The target is a CUB domain of mouse neuropilin-1: CSQNYTAPTGVIKSPGFPEKYPNSLECTYIIFAPKMSEIILEFESFDLEQDSNPPGGMFCRYDRLEIWDGFPEVGPHIGRYCGQKTPGRIRSSSGVLSMVFYTDSAIAKEGFSANYSVL

The starting binder is a nanobody, numbered sequentially along its chain: QVQLVESGGGLVQPGGSLRLSCAASGFSFSDGIPIWVRQAPGKGPEWIAYIEGRRIFFRDDSTKGRFTISRDNAKNTLYLQMTSLKPEDTALYYCARLKISRRLQIYRGPGTQVTVSS

Structure prediction before any mutation:
Amino acid sequence: CSQNYTAPTGVIKSPGFPEKYPNSLECTYIIFAPKMSEIILEFESFDLEQDSNPPGGMFCRYDRLEIWDGFPEVGPHIGRYCGQKTPGRIRSSSGVLSMVFYTDSAIAKEGFSANYSVL
Amino acid sequence: QVQLVESGGGLVQPGGSLRLSCAASGFSFSDGIPIWVRQAPGKGPEWIAYIEGRRIFFRDDSTKGRFTISRDNAKNTLYLQMTSLKPEDTALYYCARLKISRRLQIYRGPGTQVTVSS
């Protein structure tokens, strides 16, 4: 379910969107924009299982979408998202934007659909 | 068995040069995406350059004109040649290798400190 994206625009959807996503996923999506181009990512739909009992304030421990400005785990972390609250417009000026979709819940939702543009 | 070890950092005056090395074992730099990353005090990590296949990419033109990334597959070593160093280049520099197959594999070293001050 992992994929790299090099086109100037594209659509990224969770597996099976708009049907409920599978369990036990780790899907990595990386957008490469040459020449330090700006990448804009916007979500048209976002529905992941909510983390209702976060110990110590750590939210979205299970089903989640994690986003980095750069490569996963080695670029600045933009955010960790779950529930129905859509991420706002996400902007990367580093020429690389990455997302990792994790699922671990027995309860699945529609997932997400996002559009990106390389300026 | 995977290990990445950076070397070549140190204290250098503005305008100076340093060559960083990253020796790897347990995987090949010809497989996946080798990356140099830096992290300045109080800031988030910042990728500098990466190699995809035979193509080299830099985050911005400032580093592209002063830094060179290269790879020696025989020694399984990644290099970052830095010239015209500025105080704002002061950071911990580390190498990483990203590979995506069925799941994300990312390995990174502990880094080597580069300090640019007069």

All structures and effects described here are model predictions, and none has been tested by experiment.

## Design 1: positions 59 and 98

For p.Arg59Tyr/p.Leu98Met, predicted binding is greatly weakened relative to the starting nanobody, which remains the baseline. In the baseline, binder Arg59 in CDR2 lies against target Ser94, and binder Leu98 in CDR3 against target Phe71. The variant cannot be placed reliably, so contacts do not explain the loss.

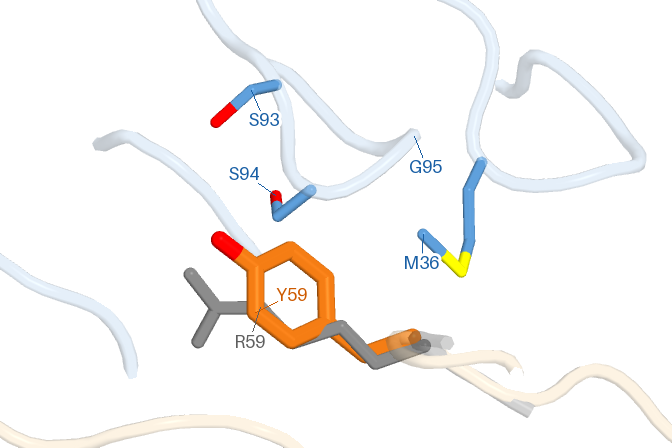
The p.Arg59Tyr replacement, overlaid on the baseline pose near target Met36 and Ser94, with the old side chain gray, the new one orange and target residues blue. These views use one predicted model apiece and draw its polar contacts as dashes; the description keeps to bonds found in a majority of the models.

## Design 2: positions 59 and 100

Per the model, binding after p.Arg59Trp/p.Ile100Leu moves sharply downward. The original side chains meet target Ser94 and Ile30, respectively, while the new ones have no dependable placement. A bulky ring may fit poorly at binder position 59, although neither aromatic replacement is made alone.

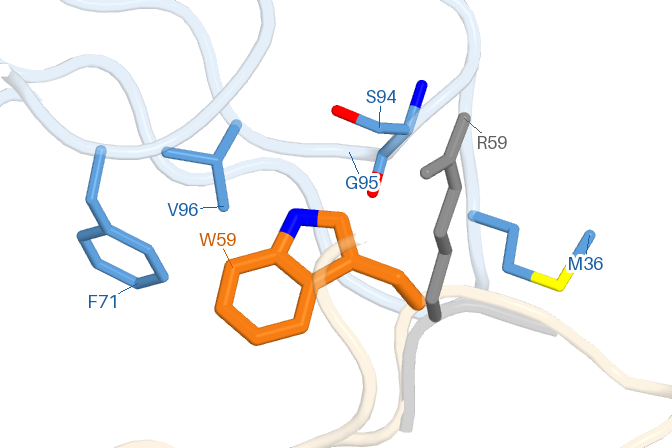
The p.Arg59Trp replacement, overlaid on the baseline pose near target Met36, Ser94 and Val96.

## Design 3: positions 98 and 103

With p.Leu98Trp/p.Arg103Tyr, the nanobody is expected to end up binding far worse. Baseline Leu98 rests on target Phe71, whereas binder Arg103 only grazes target Glu26. Tryptophan may be too large for the space beside that phenylalanine, but no trustworthy pose confirms this.

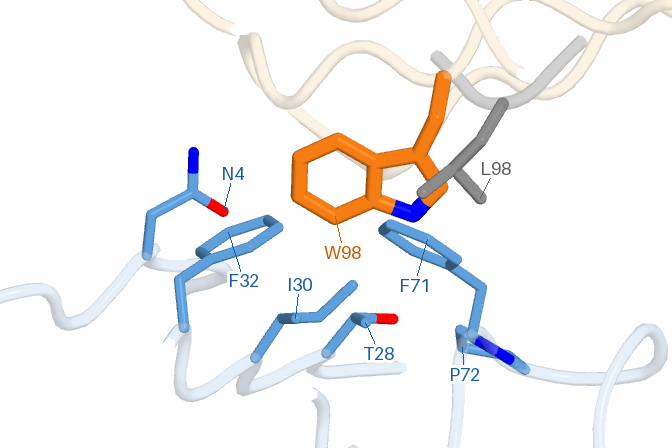
The p.Leu98Trp replacement among target Ile30, Phe32, Phe71 and Pro72.

## Design 4: positions 50 and 59

Computed binding for p.Tyr50Phe/p.Arg59Gln shows a loss relative to the baseline. Binder Tyr50 in CDR2 covers a hydrophobic patch of target Phe32, Phe71 and Val96. Phenylalanine keeps the ring without its hydroxyl, and glutamine removes a charge beside target Ser94. The new pose is uncertain, and either change could be responsible.

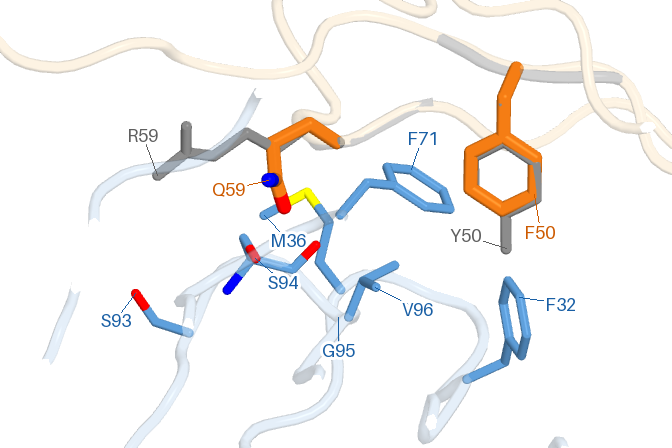
The p.Tyr50Phe/p.Arg59Gln replacements, overlaid on the baseline pose near target Phe32, Phe71 and Ser94.

## Design 5: positions 50 and 104

The pair p.Tyr50Trp/p.Leu104Ile gives a much worse predicted binder. One replacement enlarges the ring facing target Phe32 and Phe71; the other moves a side-chain branch closer to the CDR3 backbone beside target Pro72. Both could disturb the fit, though the model settles on no convincing complex.

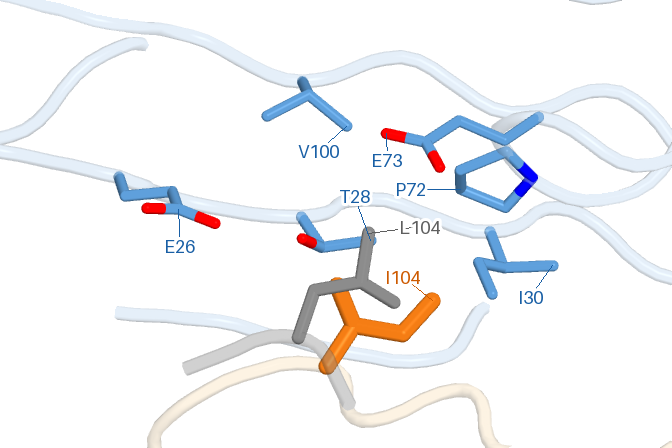
The p.Leu104Ile replacement near target Glu26, Thr28 and Pro72.

## Design 6: positions 98 and 106

For p.Leu98Val/p.Ile106Val, predicted binding is improved, and this design becomes the baseline. Both CDR3 side chains shrink. Val98 only brushes target Phe71 and Pro72, and Val106 keeps target Glu73 but gives up target Val74. These lighter contacts do not readily explain the gain; relief of crowding is one possibility.

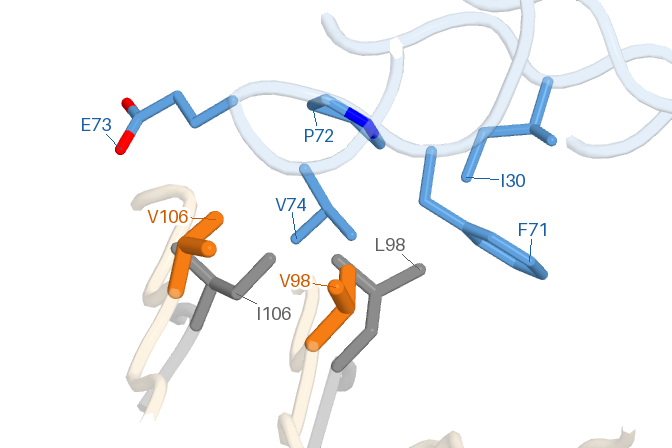
The p.Leu98Val/p.Ile106Val replacements beside target Phe71, Pro72, Glu73 and Val74.

## Design 7: positions 35 and 50

After p.Ile35Met/p.Tyr50Glu, modelled binding moves downward. The pose shifts, and binder residue 35 in CDR1 trades target Phe71 for Val74. Binder residue 50 leaves target Phe32 and Phe71 and, like binder Glu52, forms a salt bridge with target Lys35. Framework Trp47 also leaves target Phe71, gaining a backbone hydrogen bond with target Val74. The new polar contacts apparently fail to repay the lost aromatic packing.

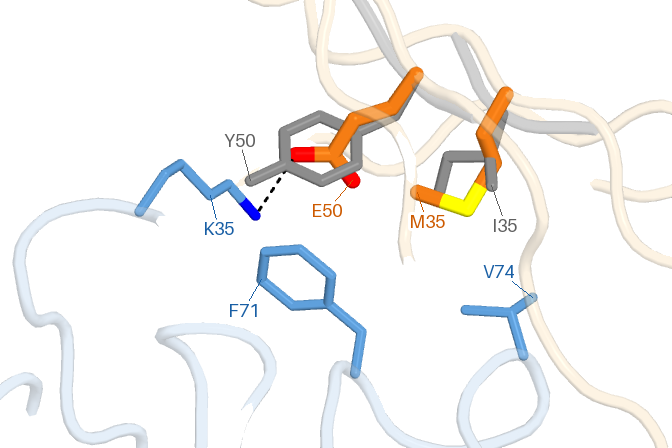
The p.Ile35Met/p.Tyr50Glu replacements near target Lys35, Phe71 and Val74, with the baseline overlaid on the new pose.

## Design 8: positions 50 and 104

As for p.Tyr50Asn/p.Leu104Asn, the nanobody is predicted to bind far worse. Small polar amides replace the ring against target Phe32 and Phe71 and the leucine against target Pro72. Loss of hydrophobic burial is a plausible cause, although the variant has no reliable pose to inspect.

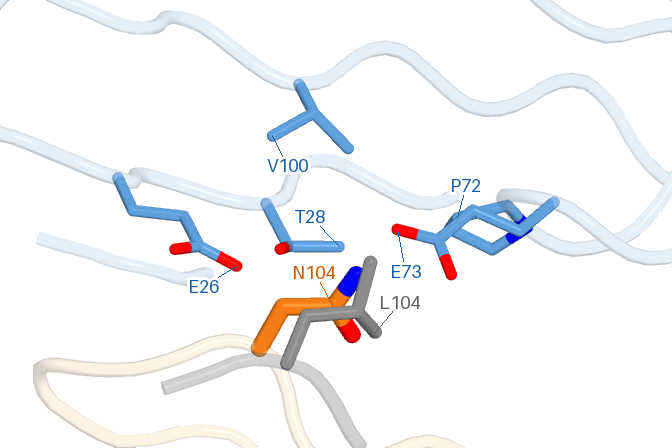
The p.Leu104Asn replacement near target Glu26, Pro72 and Glu73.

## Design 9: positions 52 and 98

When binding is computed for p.Glu52Leu/p.Val98Ile, the result is a gain, making this the new baseline. Binder Glu52 has no steady partner, whereas Leu52 reaches target Phe32, a suitable surface for a nonpolar chain. Binder Ile98 sits more firmly against target Phe71, and binder Ile100 shifts from target Ile30 to Ser2 and Gln3. Neither replacement can be credited alone.

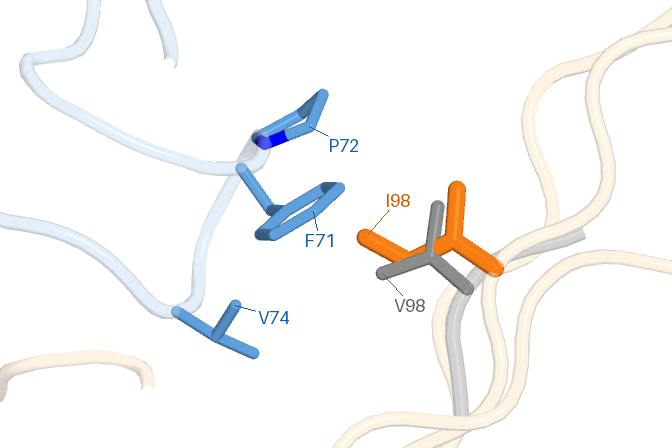
The p.Val98Ile replacement beside target Phe71, Pro72 and Val74.

## Design 10: positions 50 and 59

The pair p.Tyr50Trp/p.Arg59Lys yields a far poorer binder in the model. Tryptophan still meets target Phe32 and Phe71, while lysine keeps target Ser94 but loses Met36. In the binder framework, Pro45 parts from target Gly75 and Pro76, and Trp47 loses its hydrogen bond to the backbone of target Ser94. Keeping the aromatic contacts seems insufficient to keep the framework seated.

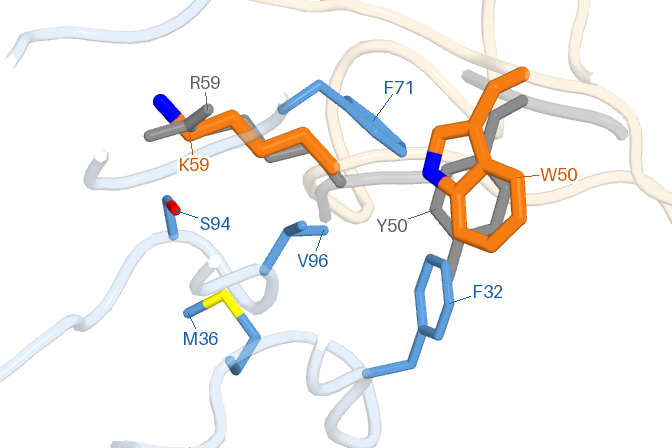
The p.Tyr50Trp/p.Arg59Lys replacements near target Phe32, Met36, Phe71 and Ser94.

## Design 11: positions 50 and 52

For p.Tyr50Ile/p.Leu52Tyr, the prediction is greatly weakened binding. Binder Ile50 retains target Phe32 and Phe71, and binder Tyr52 keeps target Phe32 while adding a hydrogen bond to target Asn4. However, the framework contacts lost in design 10 disappear here too, which may outweigh the local gain.

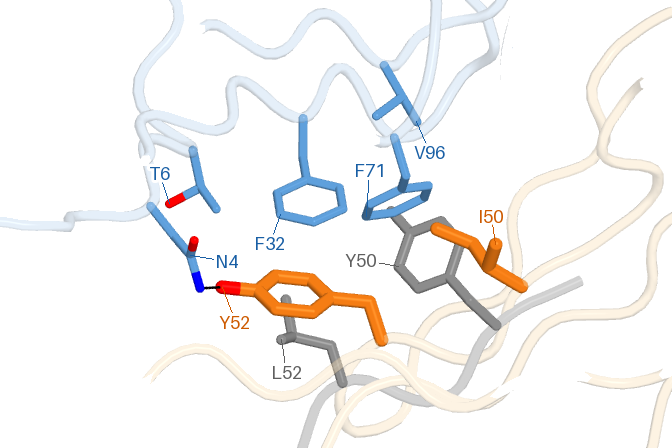
The p.Tyr50Ile/p.Leu52Tyr replacements near target Asn4, Phe32 and Phe71.

## Design 12: positions 104 and 106

Per the model, p.Leu104Ser/p.Val106Leu sends binding steeply downward. Baseline Leu104 lies against target Pro72 and makes a backbone hydrogen bond to target Glu26; serine instead bonds to target Ser2 and Thr28. Binder Leu106 reaches target Val74, while binder Ile98 loses target Phe71. Lost nonpolar bulk at binder position 104, crowding at 106, or both may be responsible.

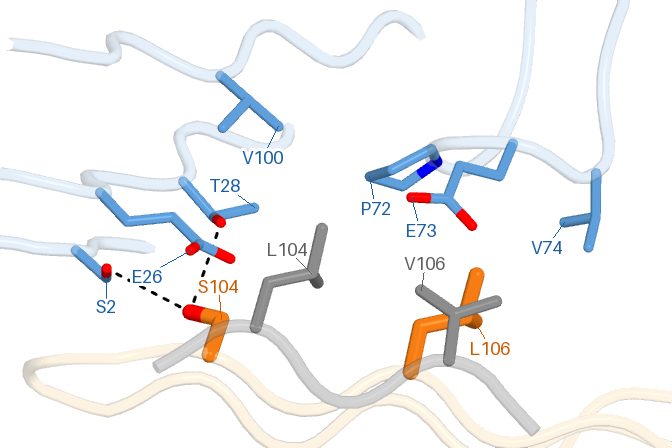
The p.Leu104Ser/p.Val106Leu replacements near target Ser2, Thr28, Pro72 and Val74.

## Design 13: positions 50 and 103

With p.Tyr50Met/p.Arg103Lys, the nanobody ends up with much weaker predicted binding. Methionine preserves contact with target Phe32 and Phe71, but lacks the rigidity of a ring. Lysine keeps the positive charge, yet the salt bridge from binder Arg103 to target Glu26 gives way to a glancing contact. Either difference could matter.

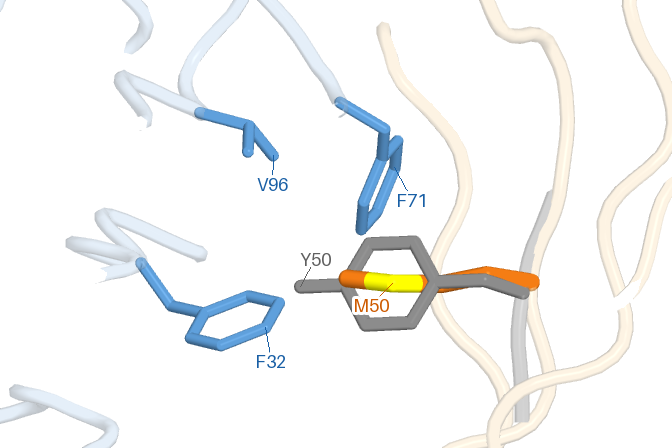
The p.Tyr50Met replacement near target Phe32, Phe71 and Val96.

## Design 14: positions 59 and 100

Computed binding for p.Arg59Met/p.Ile100Leu is about level with the baseline, which is retained. Methionine loses target Ser94 and only skims target Met36, while leucine adds target Ile30 to the existing contacts with target Ser2, Gln3 and Thr28. The replacements may each be neutral, or their effects may cancel.

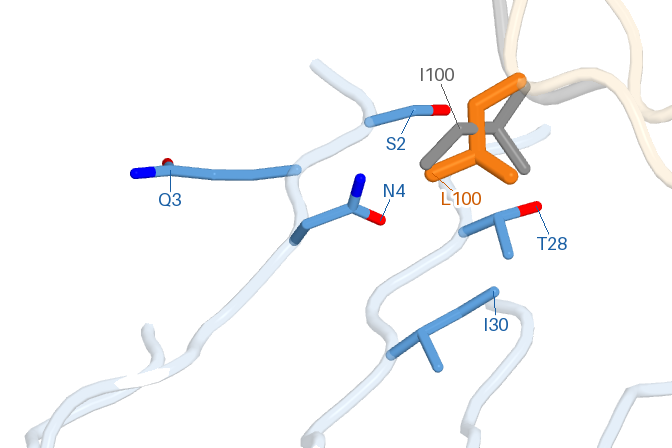
The p.Ile100Leu replacement near target Ser2, Gln3, Thr28 and Ile30.

## Design 15: positions 98 and 101

The pair p.Ile98Val/p.Ser101Gly gives a better predicted binder, which becomes the baseline. Binder Val98 now engages target Pro72 as well as Phe71. Binder Ser101 scarcely reaches target Ser2, whereas Gly101 makes a backbone hydrogen bond to it. Binder Ile33, Ile100 and Leu104 gain target Phe71, Ile30 and Thr28, respectively. Glycine's backbone freedom and the smaller valine may together let CDR3 settle closer.

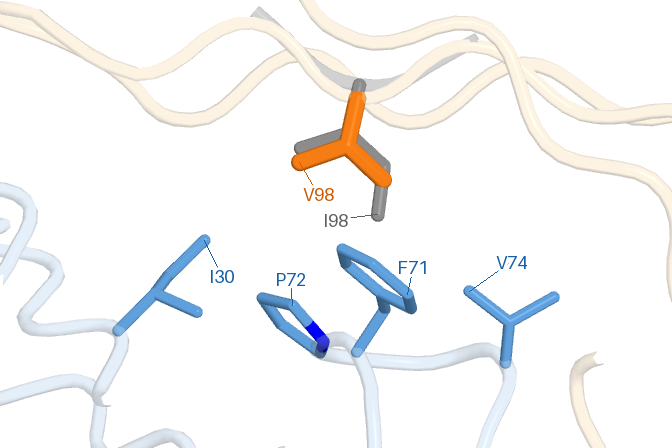
The p.Ile98Val replacement near target Ile30, Phe71 and Pro72.

## Design 16: positions 102 and 104

For p.Arg102Gly/p.Leu104Gly, predicted binding is severely weakened. Binder residue 102 hardly meets target Glu26 before or after. Binder residue 104, however, loses its backbone hydrogen bond to target Glu26 and its packing against target Thr28, Pro72 and Glu73. This suggests that removing the leucine is the larger cost, though the added glycines may also loosen the loop.

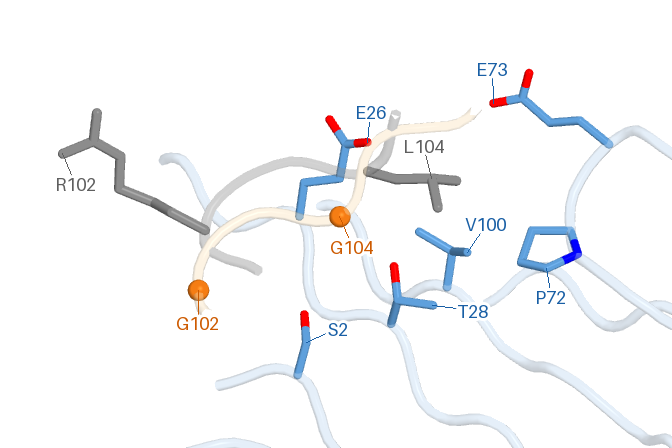
The p.Arg102Gly/p.Leu104Gly replacements near target Glu26, Thr28, Pro72 and Glu73.

## What the target favors

Design 15 is the best overall, with far better predicted binding than the starting nanobody, from which it differs by p.Glu52Leu/p.Leu98Val/p.Ser101Gly/p.Ile106Val.

Its sequence is: QVQLVESGGGLVQPGGSLRLSCAASGFSFSDGIPIWVRQAPGKGPEWIAYILGRRIFFRDDSTKGRFTISRDNAKNTLYLQMTSLKPEDTALYYCARVKIGRRLQVYRGPGTQVTVSS

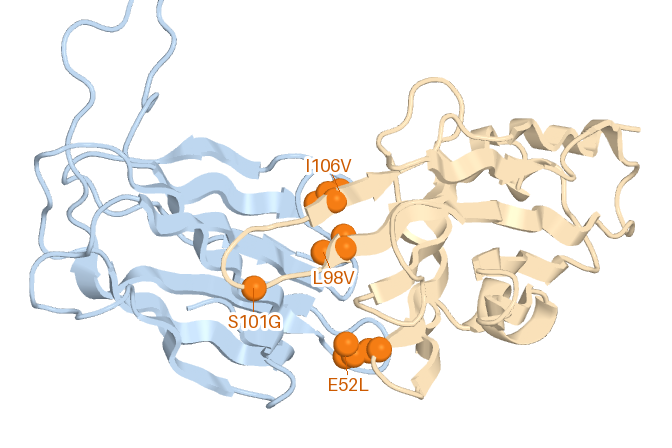
The final complex, with the target pale blue, the binder pale orange and side chains that differ from the start as orange spheres.

The predictions favor a close hydrophobic fit around target Phe71 and Phe32. Binder Ile33, Ile35, Trp47, Tyr50 and Val98 surround the former, while Tyr50 and Leu52 cover the latter. They also favor keeping framework Pro45 against target Gly75 and Pro76, and framework Trp47 bonded to the backbone of target Ser94.

In CDR3, the preferred combination has compact valines at 98 and 106, isoleucine or leucine at 100, glycine at 101, arginine at 103 near target Glu26, and leucine at 104 against target Pro72.

The model disfavors every design that replaces binder Tyr50 or Leu104, puts an aromatic ring at 59, or puts methionine or tryptophan at 98, although paired replacements leave individual blame uncertain. New salt bridges and hydrogen bonds appear to be a poor trade when they cost hydrophobic packing or unseat the framework.